A phenylalanine at the start of a helix, next to an aspartate-rich loop, marked the binding site on the target, a ClpS core domain-containing adaptor protein. The binder was a nanobody. All structures and binding outcomes were computed, and none was measured.

Target sequence: MIVLDDDFNTFQHVTECLLKYIPGMTLPLARQLTVQVDAEGQAVVWVGPQEQAELYHQQLLREGLTMAPLEPA

Starting nanobody: QVQLVESGGGLVQAGDSLRLSCAASGRTSSKSDSGWFRQALGKEREFVAVISWDGGSTYYTDSVKGRFTISRDNAKNTVYLQMNSLKPEDTAVYYCARGFLDIYPGGRIEIDVAYWGQGTQVTVSS

Structure prediction before any mutation:
Amino acid sequence: MIVLDDDFNTFQHVTECLLKYIPGMTLPLARQLTVQVDAEGQAVVWVGPQEQAELYHQQLLREGLTMAPLEPA
Amino acid sequence: QVQLVESGGGLVQAGDSLRLSCAASGRTSSKSDSGWFRQALGKEREFVAVISWDGGSTYYTDSVKGRFTISRDNAKNTVYLQMNSLKPEDTAVYYCARGFLDIYPGGRIEIDVAYWGQGTQVTVSS
């Protein structure tokens, strides 16, 4: 599951969303992924079963993050 | 790629003013907290000033309070440090930084730096 760069979300909002919705997420990792999205245009934030990926993808979309389409694992 | 580029450094006399600028080159899509650090010859890099991403919070190290002002222009994606009443003790390489501002109990402030600038020399002669 991939988060994409956009020009309207803050570092804080992206980081908080990852912490809130992605299981096992830590603050250092969420910050690292936030910076990676900004610097590299995208980051993989979750790998796992399709049903869980669909849930997290929908939750992050609802928070206003820009998300790549889901790919089968 | 985001690159931070400082400008406005130079050689000045004690009591003079300088304004440092830090512009992000390339595309940046997210707003971040920003700050200025400095490193004098033979010393560790030290915190000078930080500003939150929305401009609502600013913090300064004690030795510059009342003399230095941090500000930002989000439309230009630029952070400024206005340095007034400069002293020889202010001589250092000044670095801009972008990242995450952490405020801890007891008022300790850190910035978790995602990007550093290359530095600009400020030299204050007596």

Numbering is sequential along each chain rather than by an antibody scheme. Each design was built on, and compared with, the template: the best binder up to that point.

## Design 1

The edits were S32→I in CDR1 and F100→V in CDR3. Both original residues touched target F11, and F100 also met R31, T34 and V35. The binder ended up with far worse predicted binding. No reliable pose emerged; losing the ring's broad coverage may have contributed, but the edits were not separated.

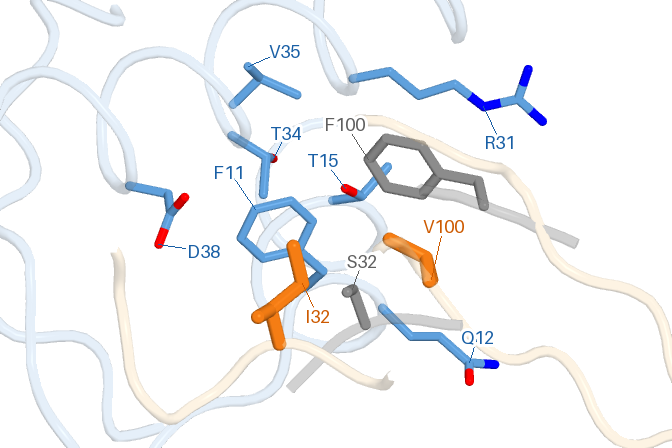
S32→I and F100→V near target F11, R31, T34 and V35, with old side chains gray, new ones orange and target residues blue. Throughout, dashed lines are the polar contacts of just the one model drawn; the description keeps to bonds found in a majority of the models.

## Design 2

E110→D shortened a CDR3 residue that had no persistent target contact. The target was predicted to be held about equally tightly. The aspartate likewise made no lasting contact, which probably explained the indifference.

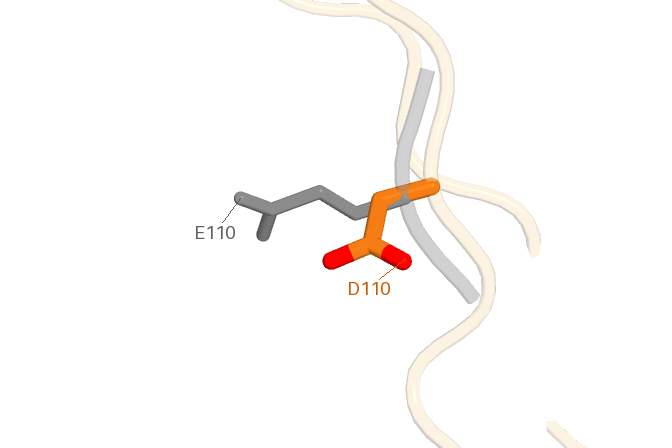
E110→D, with no target residue close enough to draw.

## Design 3

D33→E altered a CDR1 hydrogen-bond partner of target Q12, and D102→R replaced a CDR3 salt-bridge partner of target R31. Adding these edits made predicted binding weaker. The pose was uncertain, although arginine facing arginine offered a plausible cause.

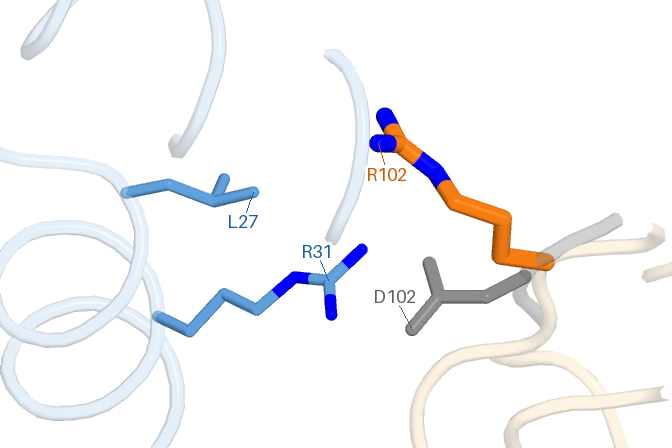
D102→R laid onto the template's pose, near target L27 and R31.

## Design 4

T28→H replaced a CDR1 threonine that hydrogen-bonded to target D38. Carrying it, the binder was expected to attach more firmly. H28 lay against target D5 and D6, while binder S30 and Y115 gained hydrogen bonds to the backbone of D6 and A39, respectively. The ring apparently helped seat CDR1 along the acidic loop. This design became the template.

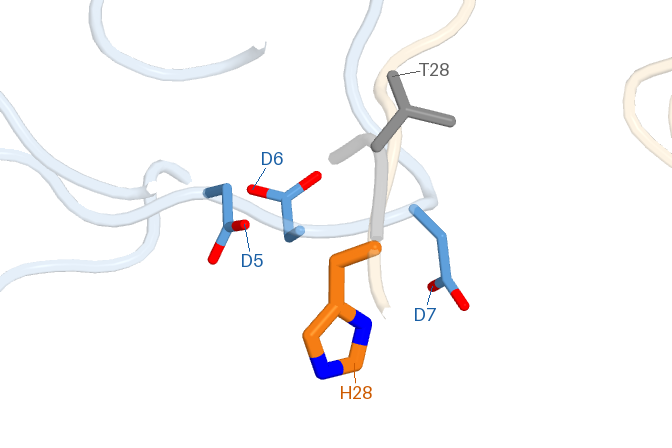
T28→H beside target D5, D6 and D7, with the old binder laid onto the new pose.

## Design 5

S32→W enlarged a small residue touching target F11. The prediction was a probable loss in affinity. No dependable pose was found, and the indole may have been awkward to fit so close to F11.

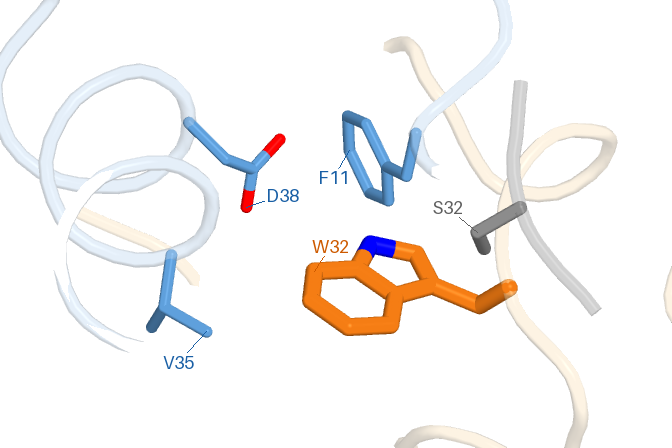
S32→W near target F11, V35 and D38.

## Design 6

S30→G removed a side chain that hydrogen-bonded to the backbone of target D6 and touched F11; A114→L enlarged a CDR3 contact with V35. Modelled binding ended up far worse. Without a credible pose, a lost hydrogen bond could not be distinguished from crowding at V35.

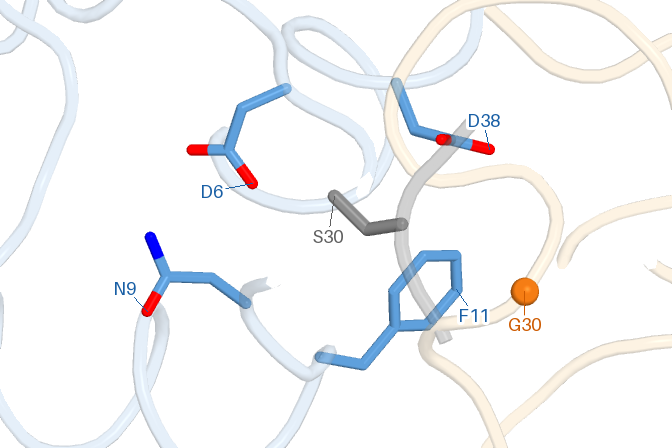
S30→G laid onto the template's pose, near target D6, N9, F11 and D38.

## Design 7

S30→G was paired with S32→W, changing two serines that touched target F11. The target was expected to be held more weakly. W32 reached F11 and D38, but G30 only grazed T10. Binder K31 traded its backbone bond with N9 for contacts with D6 and D7, including a salt bridge to D6, and Y115 left A39. CDR1 seemed to have shifted into a less favorable arrangement.

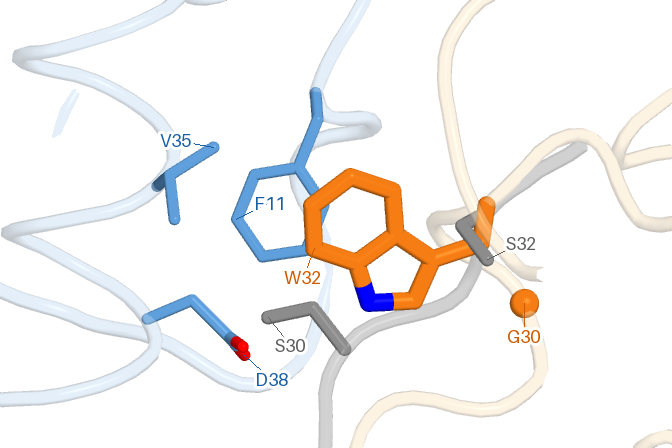
S30→G and S32→W near target F11, V35 and D38, with the old binder laid onto the new pose.

## Design 8

D102→I replaced a salt-bridge partner of target R31, and P105→S changed a CDR3 proline with no stable target contact. Together they made predicted binding much weaker. The complex could not be placed reliably. Isoleucine could not pair with arginine's charge, though losing proline might also have loosened the loop.

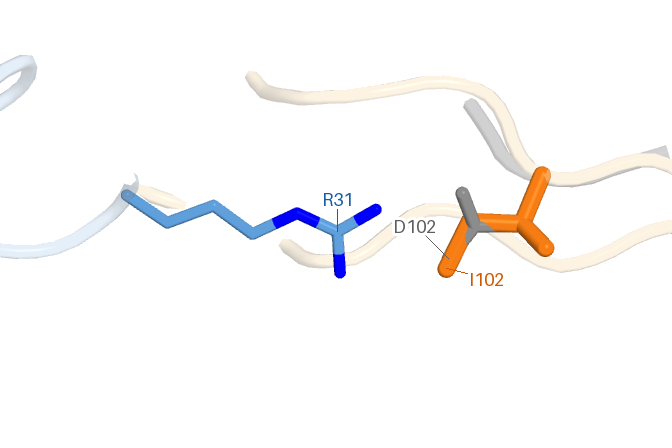
D102→I beside target R31.

## Design 9

S30→F replaced the serine touching target D6 and F11, and R98→K changed a CDR3 residue salt-bridged to D38. With both, the binder was predicted to attach far more firmly. F30 contacted D5, D6, N9, F11, V14, T34, V37 and D38, suggesting that the ring filled a partly hydrophobic pocket between loop and helices. K98 kept the salt bridge and also touched F11. Neither edit was tested alone, and both entered the template.

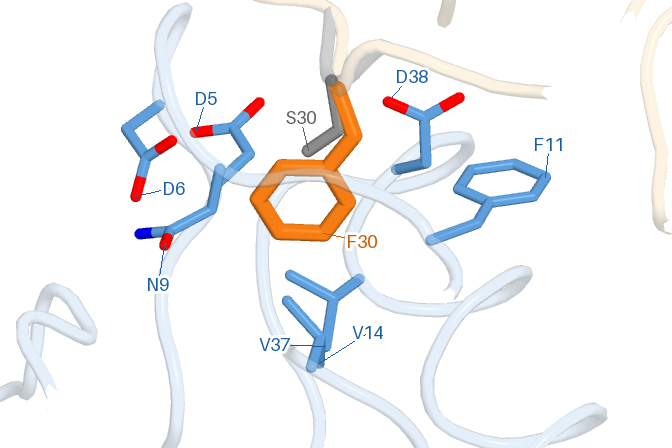
S30→F among target D5, D6, N9, F11, V14, V37 and D38.

## Design 10

K31→S shortened a CDR1 side chain resting on target T10. Y115→R replaced a CDR3 tyrosine that touched and hydrogen-bonded to V35, D38 and A39. Computed affinity probably fell. S31 kept the backbone bonds to N9 and F11 but lost T10, and R115 touched only A39. A new bond from binder S29 to D38 apparently did not compensate.

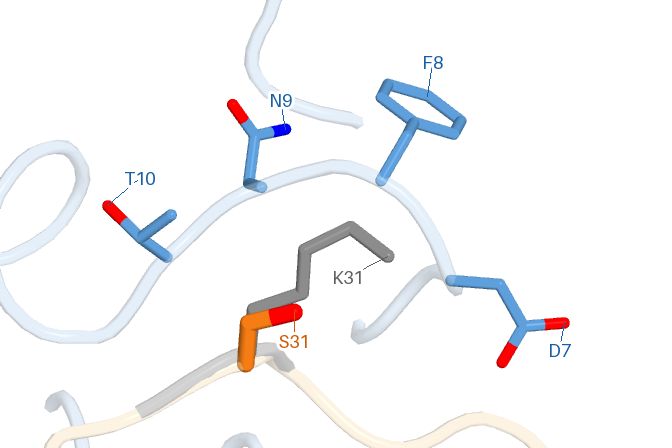
K31→S near target D7, F8, N9 and T10.

## Design 11

F30→Y added a hydroxyl to the ring in the pocket, and Y115→H shrank the residue spanning target V35, D38 and A39. Predicted binding ended up about as good as before. Y30 kept the ring's contacts and hydrogen-bonded to the backbone of L4, while H115 retained D38 and A39 but lost V35. Gain and loss may have cancelled, and the template stayed unchanged.

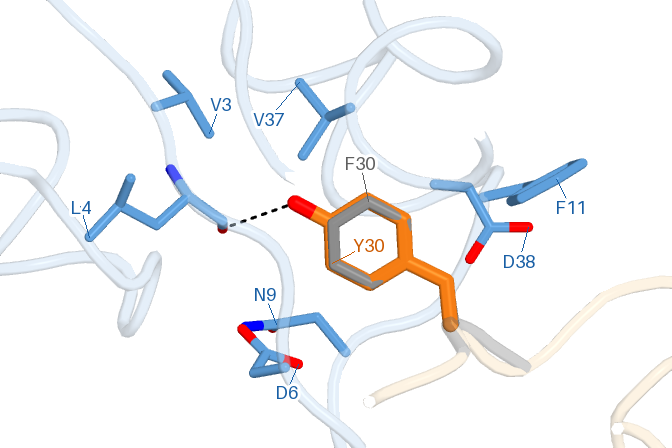
F30→Y among target L4, D6, N9, F11, V37 and D38.

## Design 12

S32→D placed a charge at a contact with target F11, and Y115→S removed the ring covering V35, D38 and A39. The target was predicted to be held far more weakly. No trustworthy pose resulted. Either a carboxylate against a nonpolar ring or the lost tyrosine could have been responsible.

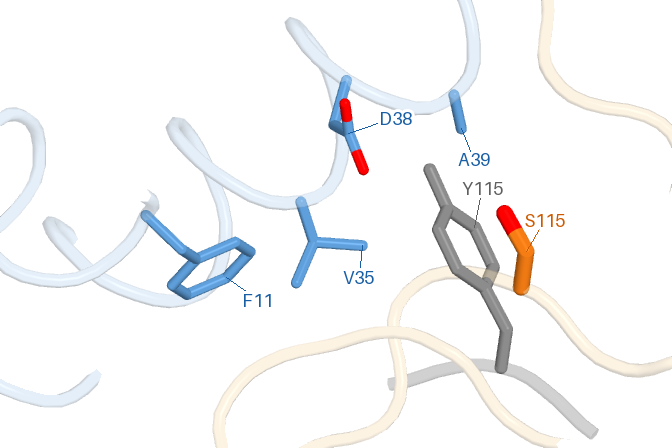
Y115→S near target F11, V35, D38 and A39.

## Design 13

S29→R changed a CDR1 residue whose backbone hydrogen-bonded to target D7. Adding it made no real difference to expected binding. R29 lay along D6 and D7 and bonded to D38 through its backbone, but formed no salt bridge. Binder H28 lost D5 and D6, perhaps offsetting any gain, and the edit was not kept.

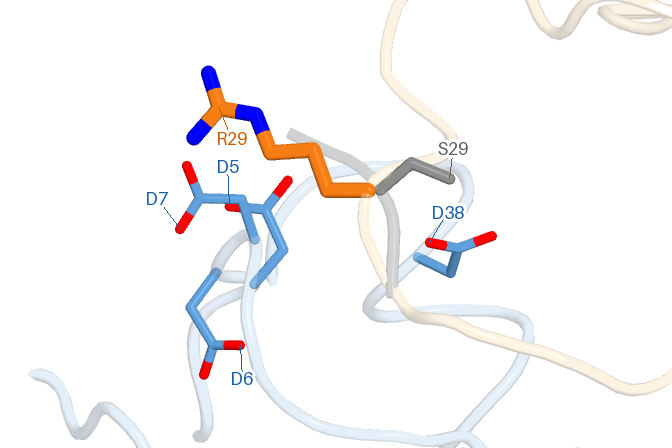
S29→R near target D5, D6, D7 and D38.

## Design 14

S29→R, at the contact with target D7, was combined with G99→A, at a CDR3 glycine that grazed F11. Carrying both, the binder attached more firmly in the prediction. The backbones of R29 and F30 bonded to that of D6, and framework V2 reached A39, although Y115 lost its hydrogen bond to V35. Since S29→R alone was neutral, the gain pointed to alanine or the combination. A99 still scarcely met F11 and may instead have stiffened CDR3. Both edits joined the template.

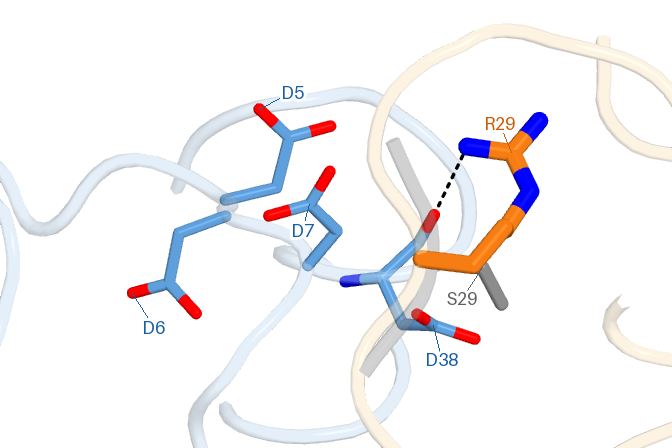
S29→R, in the design that also carried G99→A, near target D5, D6, D7 and D38.

## Design 15

F30→N put a small amide in place of the pocket-filling ring, and K31→R changed the residue against target T10. The modelled result was a probable loss in affinity. R31 of the binder preserved the lysine's contacts. N30 hydrogen-bonded to D6 and N9 but gave up D5, V14, T34 and V37, and binder A114 left F11. Polar bonds appeared to be a poor substitute for buried surface.

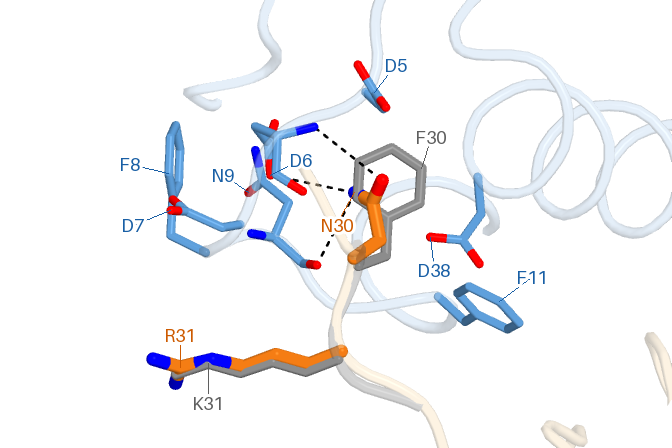
F30→N and K31→R near target D5, D6, N9, F11 and D38.

## Design 16

F100→L replaced the ring against target F11, R31, T34 and V35, and Y115→F removed a hydroxyl at the contact with V35 and D38. Computed binding ended up far worse. L100 reached only F11 and R31, while F115 touched V35, D38 and A39 without hydrogen-bonding. Reduced helix coverage and the missing bond to D38 were both plausible causes.

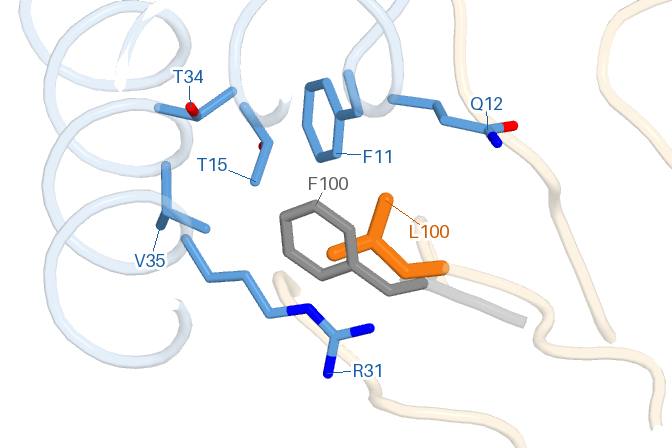
F100→L near target F11, R31, T34 and V35.

## Design 17

F30→Q and K31→H changed the pocket residue and its neighbor against target T10. The target was expected to be held less tightly. H31 added contacts with D7 and F8, but Q30 kept only F11 and its backbone bonds, and binder A114 again left F11. The underfilled pocket probably outweighed the additions.

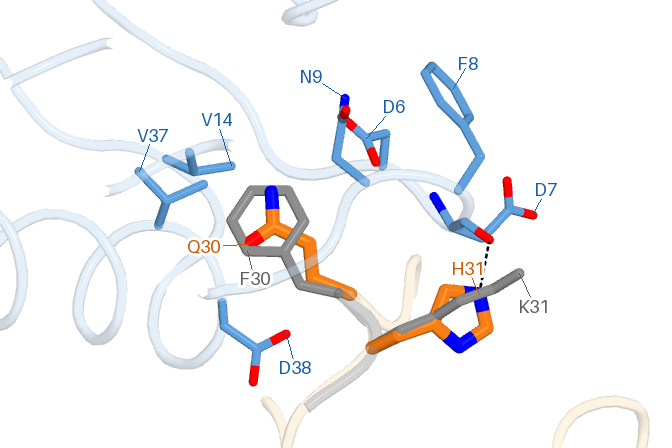
F30→Q and K31→H near target D7, F8, N9, V14, V37 and D38.

## Design 18

R29→P replaced a residue bonded through its backbone to target D6, and F30→I made the pocket residue aliphatic. These edits weakened predicted binding. P29 lost that bond and only brushed the target, and binder V2 left A39. I30 touched D5, T10, F11, V37 and D38 but missed N9, V14 and T34. Proline's constrained backbone and isoleucine's shorter reach may both have mattered.

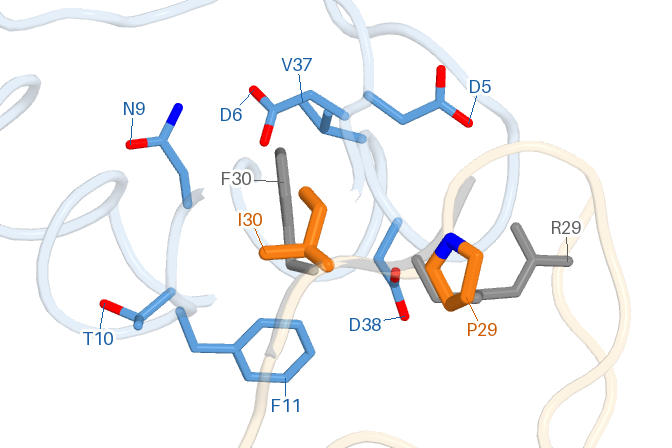
R29→P and F30→I near target D5, D6, T10, F11, V37 and D38.

## Final design and preferences of the target

Design 14 was the best overall, carrying T28→H, S29→R, S30→F, R98→K and G99→A. Its predicted binding was far better than that of the starting nanobody, with moderate confidence in the interface.

Final sequence: QVQLVESGGGLVQAGDSLRLSCAASGRHRFKSDSGWFRQALGKEREFVAVISWDGGSTYYTDSVKGRFTISRDNAKNTVYLQMNSLKPEDTAVYYCAKAFLDIYPGGRIEIDVAYWGQGTQVTVSS

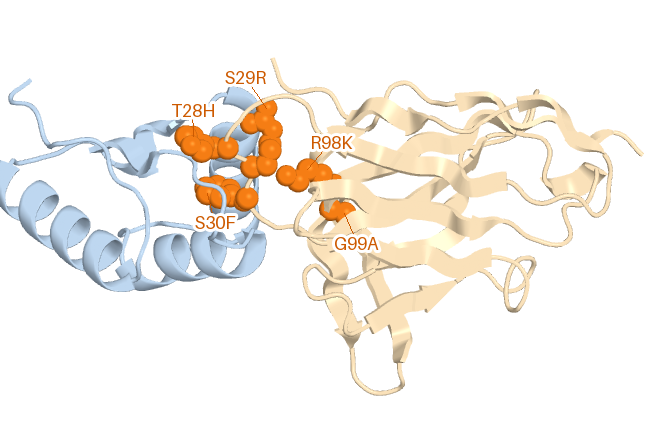
The whole final complex, with the target pale blue, the binder pale orange and side chains differing from the start as orange spheres.

The predictions favored an aromatic ring at binder position 30, phenylalanine or possibly tyrosine, in the pocket lined by target F11, V14, T34 and V37. Histidine at 28 suited the acidic loop, and the backbone of residues 29 to 31 paired with target D6, N9 and F11. In CDR3, the favored designs kept F100 against the helices, D102 and D112 facing target R31, K98 and Y115 engaging D38, and alanine at 114 beside V35; the best also had alanine at 99.

Designs fared worse with polar or aliphatic replacements for F30, bulk or charge at 32, a smaller side chain at 100, or no acid at 102. Replacing Y115 was tolerated only in the design with histidine there. Most of these edits came in pairs, so their individual costs remained inferences.